The surface in question is a mostly helical face of a tetratricopeptide repeat protein from Planctomycetota, and the binder covering it is a nanobody. Structures and outcomes alike in these notes are inferred by computation; nothing here has been measured.

Target sequence: MRGDLQWHKTELAAREANGRGDRELAIQLMAQAVTEARDPSLPWHELQSALAGSALFHEHVTFDFALAMAHYRESHEILSSNIGADARESVSFAECMAECAAKLLDDSD

Starting nanobody sequence: QVQLQESGGGLVQAGGSLRVSCAASGRSLSRYDVAWFRQAPGKEREFLAAMLPGGITYYGDSVRGRFTISRDYAKNSVDLQLDGLRPEDTAVYYCAATNSLGDPLKPENYDYWGQGTQVTVSS

Computed backbone of the complex, before any changes:
Amino acid sequence: MRGDLQWHKTELAAREANGRGDRELAIQLMAQAVTEARDPSLPWHELQSALAGSALFHEHVTFDFALAMAHYRESHEILSSNIGADARESVSFAECMAECAAKLLDDSD
Amino acid sequence: QVQLQESGGGLVQAGGSLRVSCAASGRSLSRYDVAWFRQAPGKEREFLAAMLPGGITYYGDSVRGRFTISRDYAKNSVDLQLDGLRPEDTAVYYCAATNSLGDPLKPENYDYWGQGTQVTVSS
């Protein structure tokens, strides 16, 4: 069922830790959730979703825009290869990547 | 930053269905945690469903199997399909969004709220 996979539970725990200000634990649990989602027996959208969640976390919480961009890139490749680059979901995701890329460029002034 | 507007509420008989919609202006919802809550008079807000960036969903136990959350990228909306409605589902239904990346099940972690839409289920 939805939310029953181990990486779902780990991501929820990361969110709970972040919400109470335990950033170090949130970082550890977010990385763990991505690792768990790399299980090749899982449907492709599980890893795609875990990477998207990690990218957003690093863009908005840790401000590690390079890591955020790396996870956005991998997530977008998975999405585009499965539903096509022109699908509305893929285009919407590419817009998120473009916004993060702009932050990375500004950070490197 | 984002403004939310719910629609689709109304009066329906028990066993019926409704679809409530949460449309956003200002920003794409694809980057937000988006959740539906409800509140009946004299009760606390109850978590119904959430959709996180990347598409993972969570459901409250009372609505699991009856309600379905979905996203419409063209309309920039997050919708909740309400099936098998019962009189105890009568409430104001609220859409909420945040990019704080806290616990998506907790209403206090949501920054942006719609005005609510009334759902009334008659016997």
């Amino acid at each position: 069922m939805r939310g029953d996979l181990q990486w779902h539970k780990t991501e929820l725990a990361a969110r709970e830790a972040n919400g109470r200000g335990d950033r170090e634990l949130a970082i550890q649990l977010m990385a763990q959730a991505v690792t768990e989602a790399r299980d090749p027996s899982l449907p492709w959208h599980e890893l795609q979703s875990a990477l998207a969640g990690s990218a957003l976390f690093h863009e908005h919480v840790t401000f590690d825009f390079a890591l955020a961009m790396a996870h956005y890139r991998e997530s977008h490749e998975i999405l585009s290869s499965n539903i096509g680059a022109d699908a509305r979901e893929s285009v919407s995701f590419a817009e998120c990547m473009a916004e993060c890329a702009a932050k990375l460029l500004d950070d490197s002034d | 930053q984002v403004q939310l507007q719910e629609s689709g509420g109304g009066l329906v008989q028990a066993g019926g269905s409704l679809r409530v919609s949460c449309a956003a202006s200002g920003r794409s919802l694809s980057r937000y945690d988006v959740a539906w809550f409800r509140q009946a008079p004299g009760k606390e807000r109850e978590f119904l469903a959430a959709m996180l960036p990347g598409g993972i969903t969570y459901y409250g136990d009372s609505v699991r199997g009856r309600f379905t959350i979905s996203r419409d990228y063209a309309k920039n909306s997050v919708d909740l399909q309400l099936d098998g409605l019962r009189p105890e589902d009568t409430a104001v239904y609220y859409c909420a969004a945040t990019n704080s990346l806290g616990d998506p099940l907790k209403p206090e972690n949501y920054d942006y709220w719609g005005q609510g839409t009334q759902v009334t289920v008659s016997s």

Numbering runs sequentially along each chain. The target face mixes greasy ground (Leu12, Leu56, Phe57, Val61, Phe93) with charge: Arg15 sits near the middle, and acidic residues such as Glu11, Glu89, Glu95 and Glu99 lie around it. In the starting model, the binder's first loop (CDR1) sends Arg31 to Glu59 and Glu99 and Asp33 to Arg15, all as salt bridges. The second loop (CDR2) lays Ile56 against Trp7 and His8 of the target, with Tyr58 beside Leu12. The third loop (CDR3) places Leu101 among Arg15, Leu56, Phe57 and Val61. This design is the first parent. A replacement is carried forward only when its variant becomes the new parent.

## Variant 1: G54F

If the binder takes on G54F, its engagement with the target will likely be enhanced, so the replacement is carried forward. Position 54 is in CDR2. In the parent, Gly54 offers only a backbone hydrogen bond to the target's Ser49. Phe54 keeps that bond and adds a side chain that rests against Ala52, Phe93 and Cys96. The likely gain is nonpolar, aromatic surface where glycine has none. Binder Ser30 loses its hydrogen bond to Ser92 in the process.

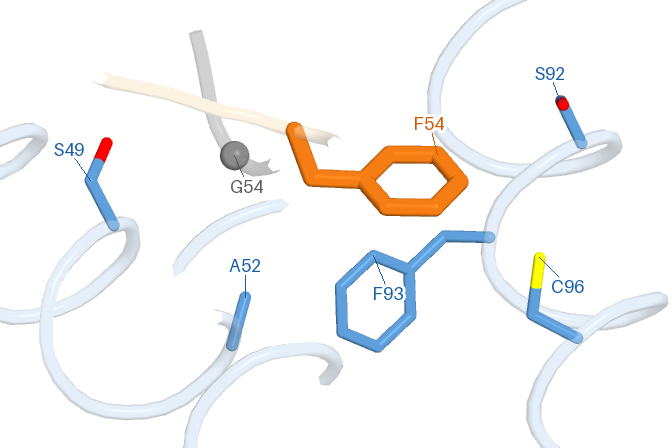
Close-up of G54F, with the old side chain gray, the new one orange and the target's Ser49, Ala52, Ser92, Phe93 and Cys96 blue. Only one of the repeated predictions is pictured each time, with dashes for its possible hydrogen bonds; the text follows the consensus of the predictions, so the two can differ.

## Variant 2: P53E and L101M

In the P53E and L101M variant, recognition of the target is predicted to be poorer than in the parent, which stays as it was. In CDR2, Glu53 still lies against Leu56, as Pro53 does. In CDR3, Met101 keeps the backbone hydrogen bond to Asn18 and meets Arg15, Leu56, Phe57 and Val61, more neighbors than Leu101 has. The weakness shows elsewhere: binder Arg31 loses its salt bridge with Glu59 and its hydrogen bond to the backbone of Cys96. A charged Glu53 beside greasy Leu56 may also be a poor match, but the pair is not separated.

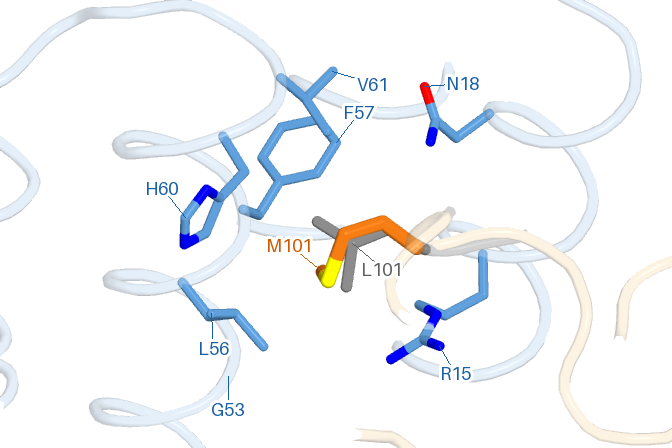
Close-up of L101M, with the target's Arg15, Asn18, Gly53, Leu56, Phe57, His60 and Val61.

## Variant 3: S30R and P53E

S30R with P53E, compared with the parent, is predicted to reduce affinity for the target, and by a wide margin; the parent stands. In CDR1, Ser30 makes only marginal contact with Ser92 and Cys96, whereas Arg30 forms salt bridges with Glu95 and Glu99. Glu53 again sits against Leu56. Opposite charges pair well at position 30, yet the model loses Leu52's contact with Arg15 and Gly102's backbone hydrogen bond to the same residue. The new salt bridges perhaps cost the binder its hold on Arg15; which replacement is responsible remains open.

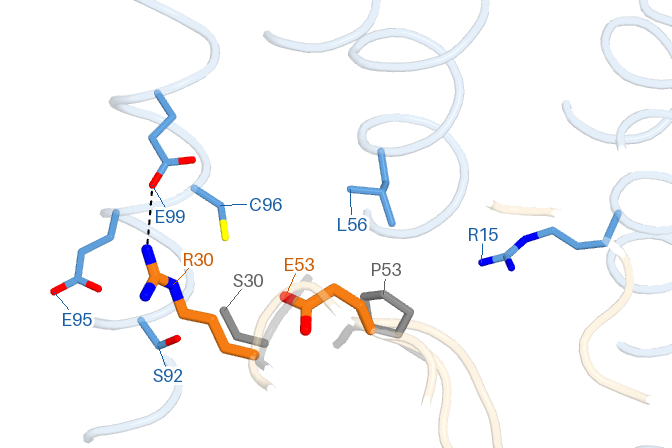
Close-up of S30R and P53E, with the target's Arg15, Leu56, Ser92, Glu95, Cys96 and Glu99.

## Variant 4: L101F and P104F

If L101F and P104F are introduced into the binder together, binding to the target is expected to weaken, and the parent is kept. Both positions are in CDR3. Phe101 retains the backbone hydrogen bond to Asn18 and reaches Arg15, Met30, Gly53, Phe57 and Val61, but no longer Leu56. Phe104 stays by Arg15 and gives up Leu12, which Pro104 touches in the parent. Binder Tyr58 also leaves Leu12. Two bulky rings may be more than this stretch accommodates, though the variant cannot say which one matters.

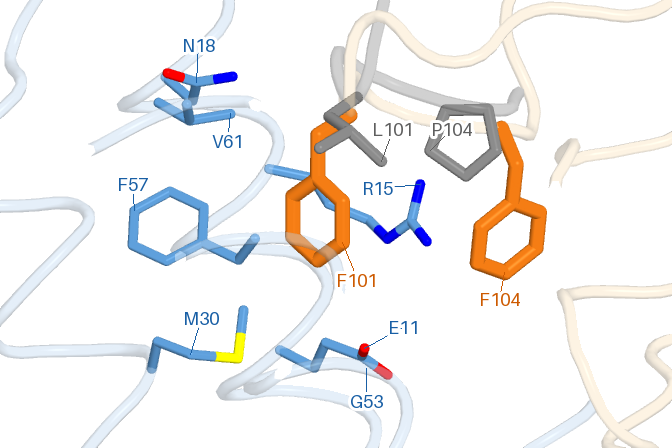
Close-up of L101F and P104F, with the target's Glu11, Arg15, Asn18, Met30, Gly53, Phe57 and Val61.

## Variant 5: I56H and L101F

With I56H and L101F, the binder appears, in the model, to bind the target more tightly; both replacements join G54F in the new parent. In CDR2, His56 keeps Ile56's contacts with Trp7 and His8 and adds a hydrogen bond to Glu11. In CDR3, Phe101 keeps the backbone bond to Asn18 and gathers Arg15, Leu56, Phe57, His60 and Val61 around it. A polar ring near an acid and a greasy ring among greasy neighbors both make chemical sense, but the gain belongs to the pair.

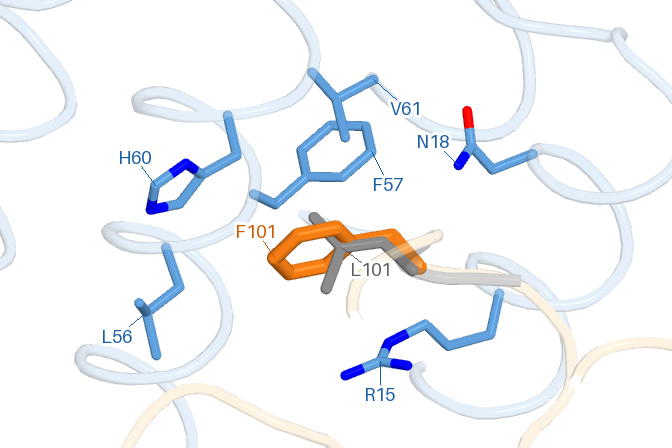
Close-up of L101F, with the target's Arg15, Asn18, Leu56, Phe57, His60 and Val61.

## Variant 6: Y58L and F101T

With Y58L and F101T in place, the binder is predicted to underperform the parent badly, and neither is kept. In the parent, CDR2's Tyr58 lies against His8 and Leu12 and hydrogen-bonds to Glu11 and to the backbone of His8. Leu58 grazes Leu12 and little more. In CDR3, Thr101 keeps the backbone bond to Asn18 but touches only Arg15 and Phe57, losing Leu56, His60 and Val61. Both changes remove aromatic surface, a plausible shared cause.

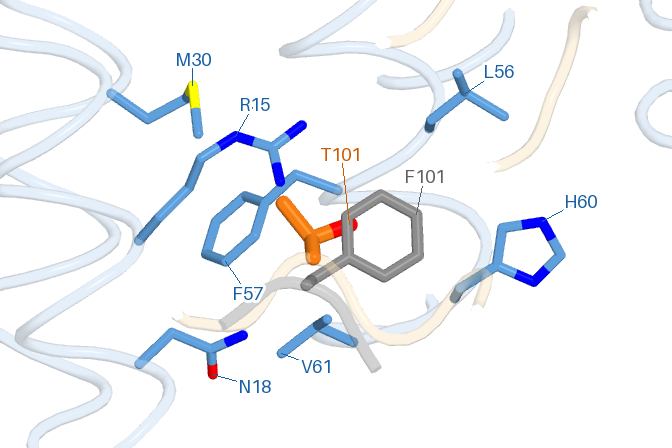
Close-up of F101T, with the target's Arg15, Asn18, Met30, Leu56, Phe57, His60 and Val61.

## Variant 7: F101W and L105M

If the binder takes on F101W and L105M, its engagement with the target will likely be severely impaired, so the parent is unchanged. Trp101 keeps the backbone hydrogen bond to Asn18 and contacts with Arg15, Leu56 and Val61, but loses Phe57 and His60. Nearby in CDR3, Met105 makes only a glancing contact with Leu12, where Leu105 has a steady one. Tryptophan is also aromatic, so its larger size may be the difficulty; L105M could equally contribute.

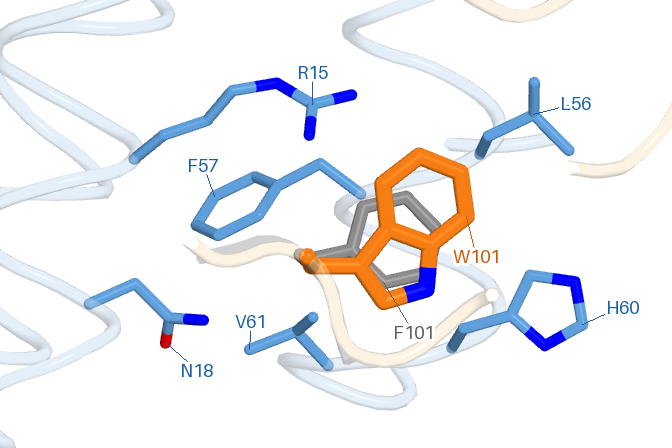
Close-up of F101W, with the target's Arg15, Asn18, Leu56, Phe57, His60 and Val61.

## Variant 8: P104H

In the P104H variant, recognition of the target is predicted to be far poorer than in the parent, which remains in place. Pro104, in CDR3, touches both Leu12 and Arg15; His104 keeps Leu12 alone. This is a single replacement, so the result belongs to it. A polar ring that can carry positive charge may be an awkward neighbor for Arg15. Binder Phe54 also shifts, losing Glu89 and Ser92 while gaining Leu56.

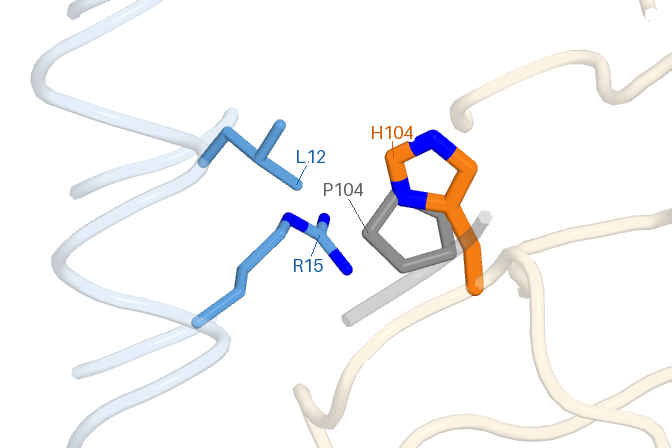
Close-up of P104H, with the target's Leu12 and Arg15.

## Variant 9: S30G

S30G, compared with the parent, is predicted to reduce affinity for the target greatly, and it is not carried forward. Neither Ser30 nor Gly30, in CDR1, has a steady contact with the target. The changes are in other residues: Arg31 no longer rests against Glu99, Phe54 leaves Glu89, and framework Arg64 loses its salt bridge with Asp4. These contacts do not explain why so small a replacement should cost so much.

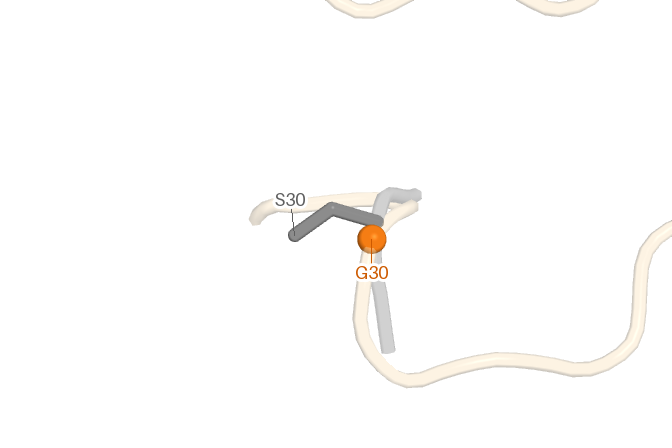
Close-up of S30G, where no target residue is close enough to be drawn.

## Variant 10: G55T and G102E

If G55T and G102E are introduced into the binder, binding to the target is predicted to improve, and both enter the parent beside G54F, I56H and L101F. In CDR2, Gly55 only brushes Ser49; Thr55 hydrogen-bonds to Glu11 and to the backbone of Ser49, and touches Gly53. In CDR3, Glu102 keeps Gly102's backbone hydrogen bond to Arg15 and adds contact with Gly19. Some contacts go, including Pro53 with Leu56 and Phe101 with Arg15. Threonine's polar side chain plausibly helps, but the pair shares the credit.

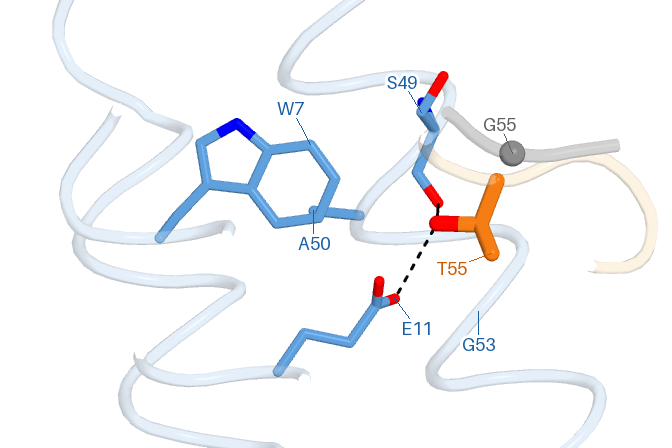
Close-up of G55T, with the target's Trp7, Glu11, Ser49, Ala50 and Gly53.

## Variant 11: L52I

With L52I, the binder appears, by prediction, to bind the target much less tightly, and the parent holds. Leu52 in CDR2 lies against Arg15, and Ile52 does the same. Yet around it Thr55 loses Glu11 and Gly53, and Phe54 loses Glu89. Leucine and isoleucine are equally greasy and equal in size, so a subtle difference in shape may be disturbing the neighbors. The direct contact alone does not account for the result.

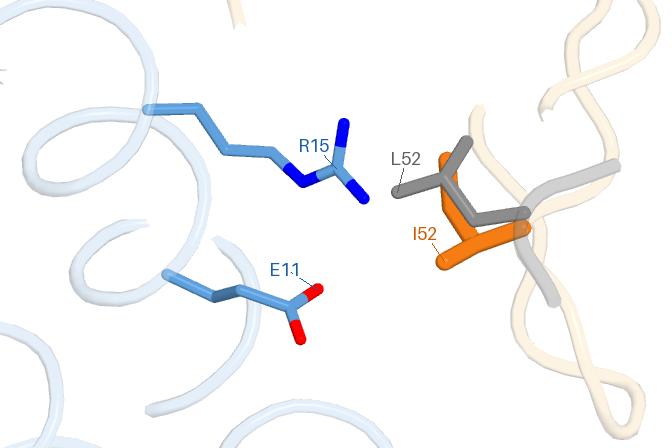
Close-up of L52I, with the target's Glu11 and Arg15.

## Variant 12: L52W and H56Y

With L52W and H56Y in place, the binder is predicted to fall far short of the parent, and both are set aside. Trp52 still meets Arg15. Tyr56 keeps contact with His8 and finds Gly3, but gives up Trp7 and the hydrogen bond His56 makes to His8. Thr55 loses Glu11 and Gly53, and Tyr58 loses the backbone of His8. New salt bridges from Arg27 to Glu99 and Arg31 to Glu59 do not offset this. Added bulk in CDR2 is one possible cause, with the two replacements unseparated.

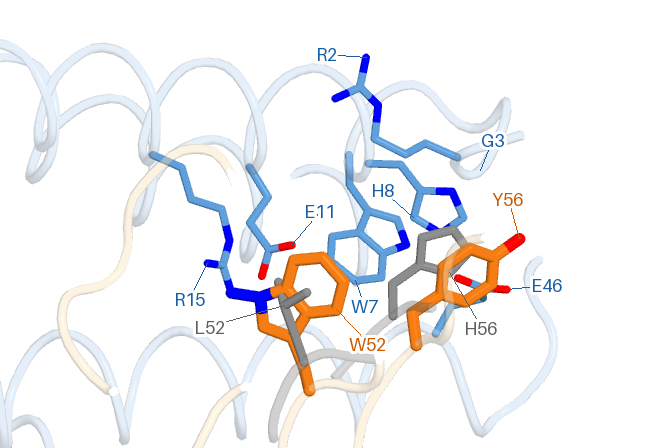
Close-up of H56Y and L52W, with the target's Arg2, Gly3, Trp7, His8, Glu11, Arg15 and Glu46.

## Variant 13: L29S and Y58R

If the binder takes on L29S and Y58R, its engagement with the target will likely be impaired, and the parent stays. Position 29, in CDR1, has no steady target contact before or after. Arg58 keeps the hydrogen bond to the backbone of His8 but loses Leu12 and the bond to Glu11. Its positive charge might seem suited to Glu11, yet the model shows no such pairing. Losing the tyrosine's aromatic surface is a likely part of the cost, though L29S is not excluded.

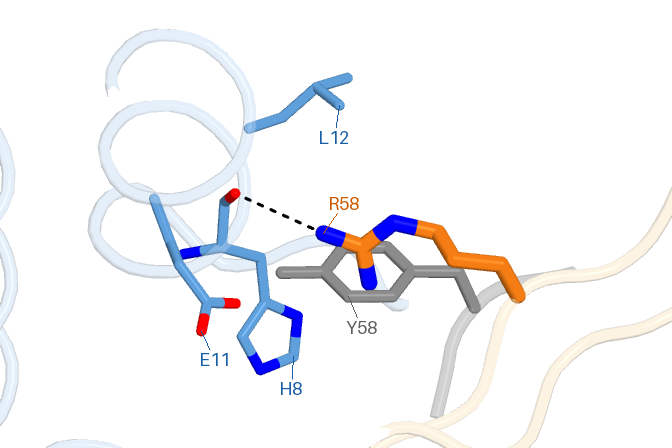
Close-up of Y58R, with the target's His8, Glu11 and Leu12.

## Variant 14: H56L and Y58L

In the H56L and Y58L variant, recognition of the target is predicted to be far poorer than in the parent, which is retained. Leu56 still lies against Trp7 and His8 but cannot replace the histidine's hydrogen bond. Leu58 holds only Leu12, without the tyrosine's bonds to Glu11 and the backbone of His8. The whole modelled binding position moves as well. Swapping two polar rings for purely greasy side chains probably leaves this partly polar patch unsatisfied.

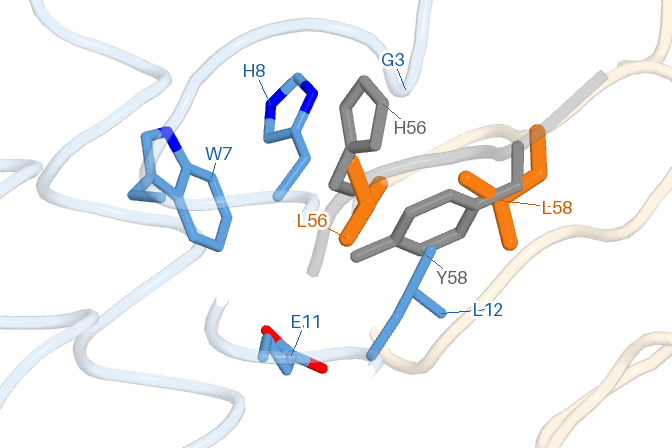
Close-up of H56L and Y58L, with the target's Gly3, Trp7, His8, Glu11 and Leu12.

## Variant 15: Y58L

Y58L, compared with the parent, is predicted to reduce affinity for the target by a large margin; it is not kept. Here the replacement stands alone. Tyr58's contacts with His8 and Leu12 and its hydrogen bonds to Glu11 and the backbone of His8 all vanish, and Leu58 has no steady contact at all. Leucine has neither the ring nor the hydroxyl, which probably accounts for much of the loss. Thr55 also releases Glu11.

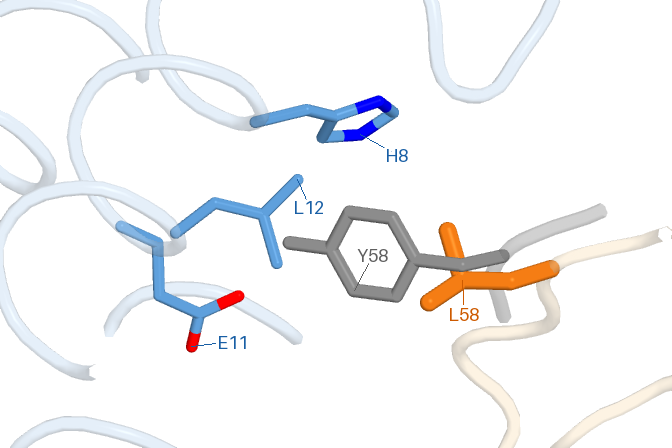
Close-up of Y58L, with the target's His8, Glu11 and Leu12.

## Variant 16: P53Q and T55G

If P53Q and T55G are introduced into the binder, binding to the target is predicted to stay about the same, and the parent is left as it was. Gln53 settles against Leu56, which Pro53 only skims. Gly55 gives up Thr55's hydrogen bonds to Glu11 and the backbone of Ser49, along with its contact with Gly53. The gain at 53 may balance the loss at 55, or neither may count for much; the pair cannot tell.

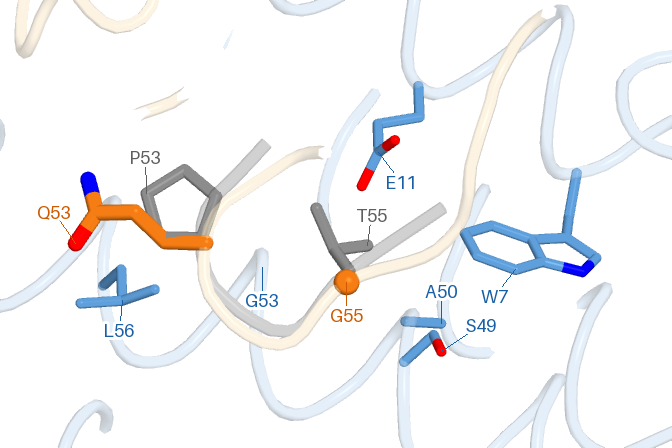
Close-up of T55G and P53Q, with the target's Trp7, Glu11, Ser49, Ala50, Gly53 and Leu56.

## Variant 17: T55I and Y58A

With T55I and Y58A, the binder appears, in the model, to bind the target far less tightly, and the parent continues. Ile55 makes only faint contact with Gln48 and Ser49 and has no side-chain hydrogen bonds. Ala58 comes near Arg2 alone, leaving His8, Glu11 and Leu12. Leu52 loses Arg15 too. Alanine is probably too small to do tyrosine's work, although T55I may add to the damage.

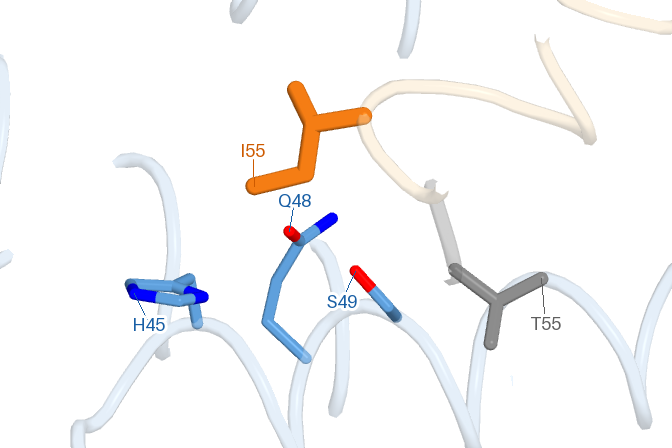
Close-up of T55I, with the old binder laid onto the new pose and the target's His45, Gln48 and Ser49.

## Variant 18: Y58F

With Y58F in place, the binder is predicted to underperform the parent, so tyrosine remains. Phe58 keeps Leu12 and gains Gly3, but the hydrogen bonds to Glu11 and the backbone of His8 are gone. Phenylalanine differs from tyrosine only by the missing hydroxyl, so the lost polar contacts are the likely reason. His56 now bonds to Glu11 instead of His8, while Thr55 loses Glu11.

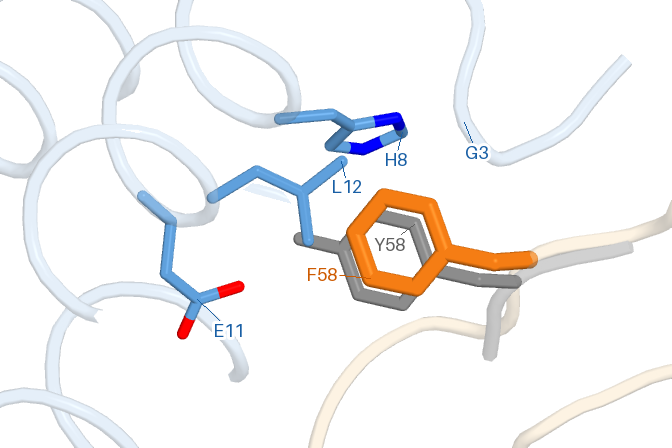
Close-up of Y58F, with the target's Gly3, His8, Glu11 and Leu12.

## Variant 19: F54T

If the binder takes on F54T, its engagement with the target will likely be severely impaired, and the replacement is dropped. Phe54 touches Glu89, Ser92, Phe93 and Cys96; Thr54 reaches only Ser49, to which it also makes a backbone hydrogen bond. The modelled binding position shifts, and Thr55 loses its contacts with Glu11, Ser49 and Gly53. Threonine is probably too small and too polar to replace the aromatic ring.

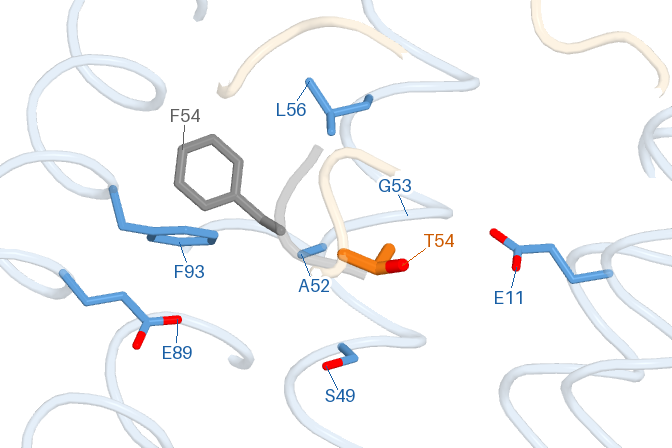
Close-up of F54T, with the target's Glu11, Ser49, Ala52, Gly53, Leu56, Glu89 and Phe93.

## The best design

The overall best is the parent formed at variant 10, carrying G54F, G55T, I56H, L101F and G102E. It is predicted to bind far better than the starting design, and its modelled interface is confident.

Final nanobody sequence: QVQLQESGGGLVQAGGSLRVSCAASGRSLSRYDVAWFRQAPGKEREFLAAMLPFTHTYYGDSVRGRFTISRDYAKNSVDLQLDGLRPEDTAVYYCAATNSFEDPLKPENYDYWGQGTQVTVSS

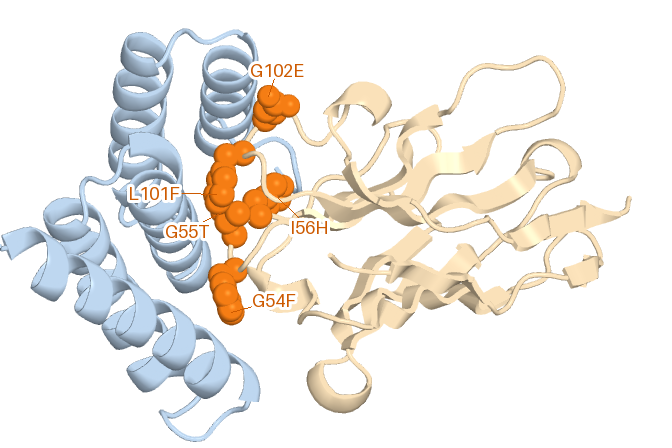
The whole final complex, with the target pale blue, the binder pale orange and the side chains that differ from the start shown as orange spheres.

## What this target wants from a binder

The predictions favor an aromatic anchor at each end of the interface. At position 54, phenylalanine is preferred to both glycine and threonine, each tested alone, beside Phe93 and Cys96. At 101, phenylalanine among Leu56, Phe57, His60 and Val61 looks best, though every replacement there was tested with a partner; threonine and tryptophan both sit in much weaker variants.

Position 58 calls for tyrosine, which combines a ring for Leu12 with a hydroxyl for polar contacts at His8 and Glu11. Phenylalanine alone is worse and leucine alone far worse; arginine and alanine also fall short, in pairs. At 56, histidine is favored near Trp7 and His8 over isoleucine, tyrosine and leucine, again only from paired replacements.

Around Arg15, the predictions favor leaving Leu52 and Pro104 alone, since isoleucine and histidine respectively are costly there as single replacements. Ser30 is also best kept, for reasons its contacts do not show. Threonine at 55 and glutamate at 102 arrive together in an improved design, but glycine at 55 does equally well alongside glutamine at 53, so their separate worth is unsettled. Glutamate at 53 appears only in weaker variants and is best avoided, with the same caution about its partners.

The broader lesson is that a new salt bridge or a larger side chain is not enough by itself: the predictions favor replacements that add contact while leaving the neighboring ones intact.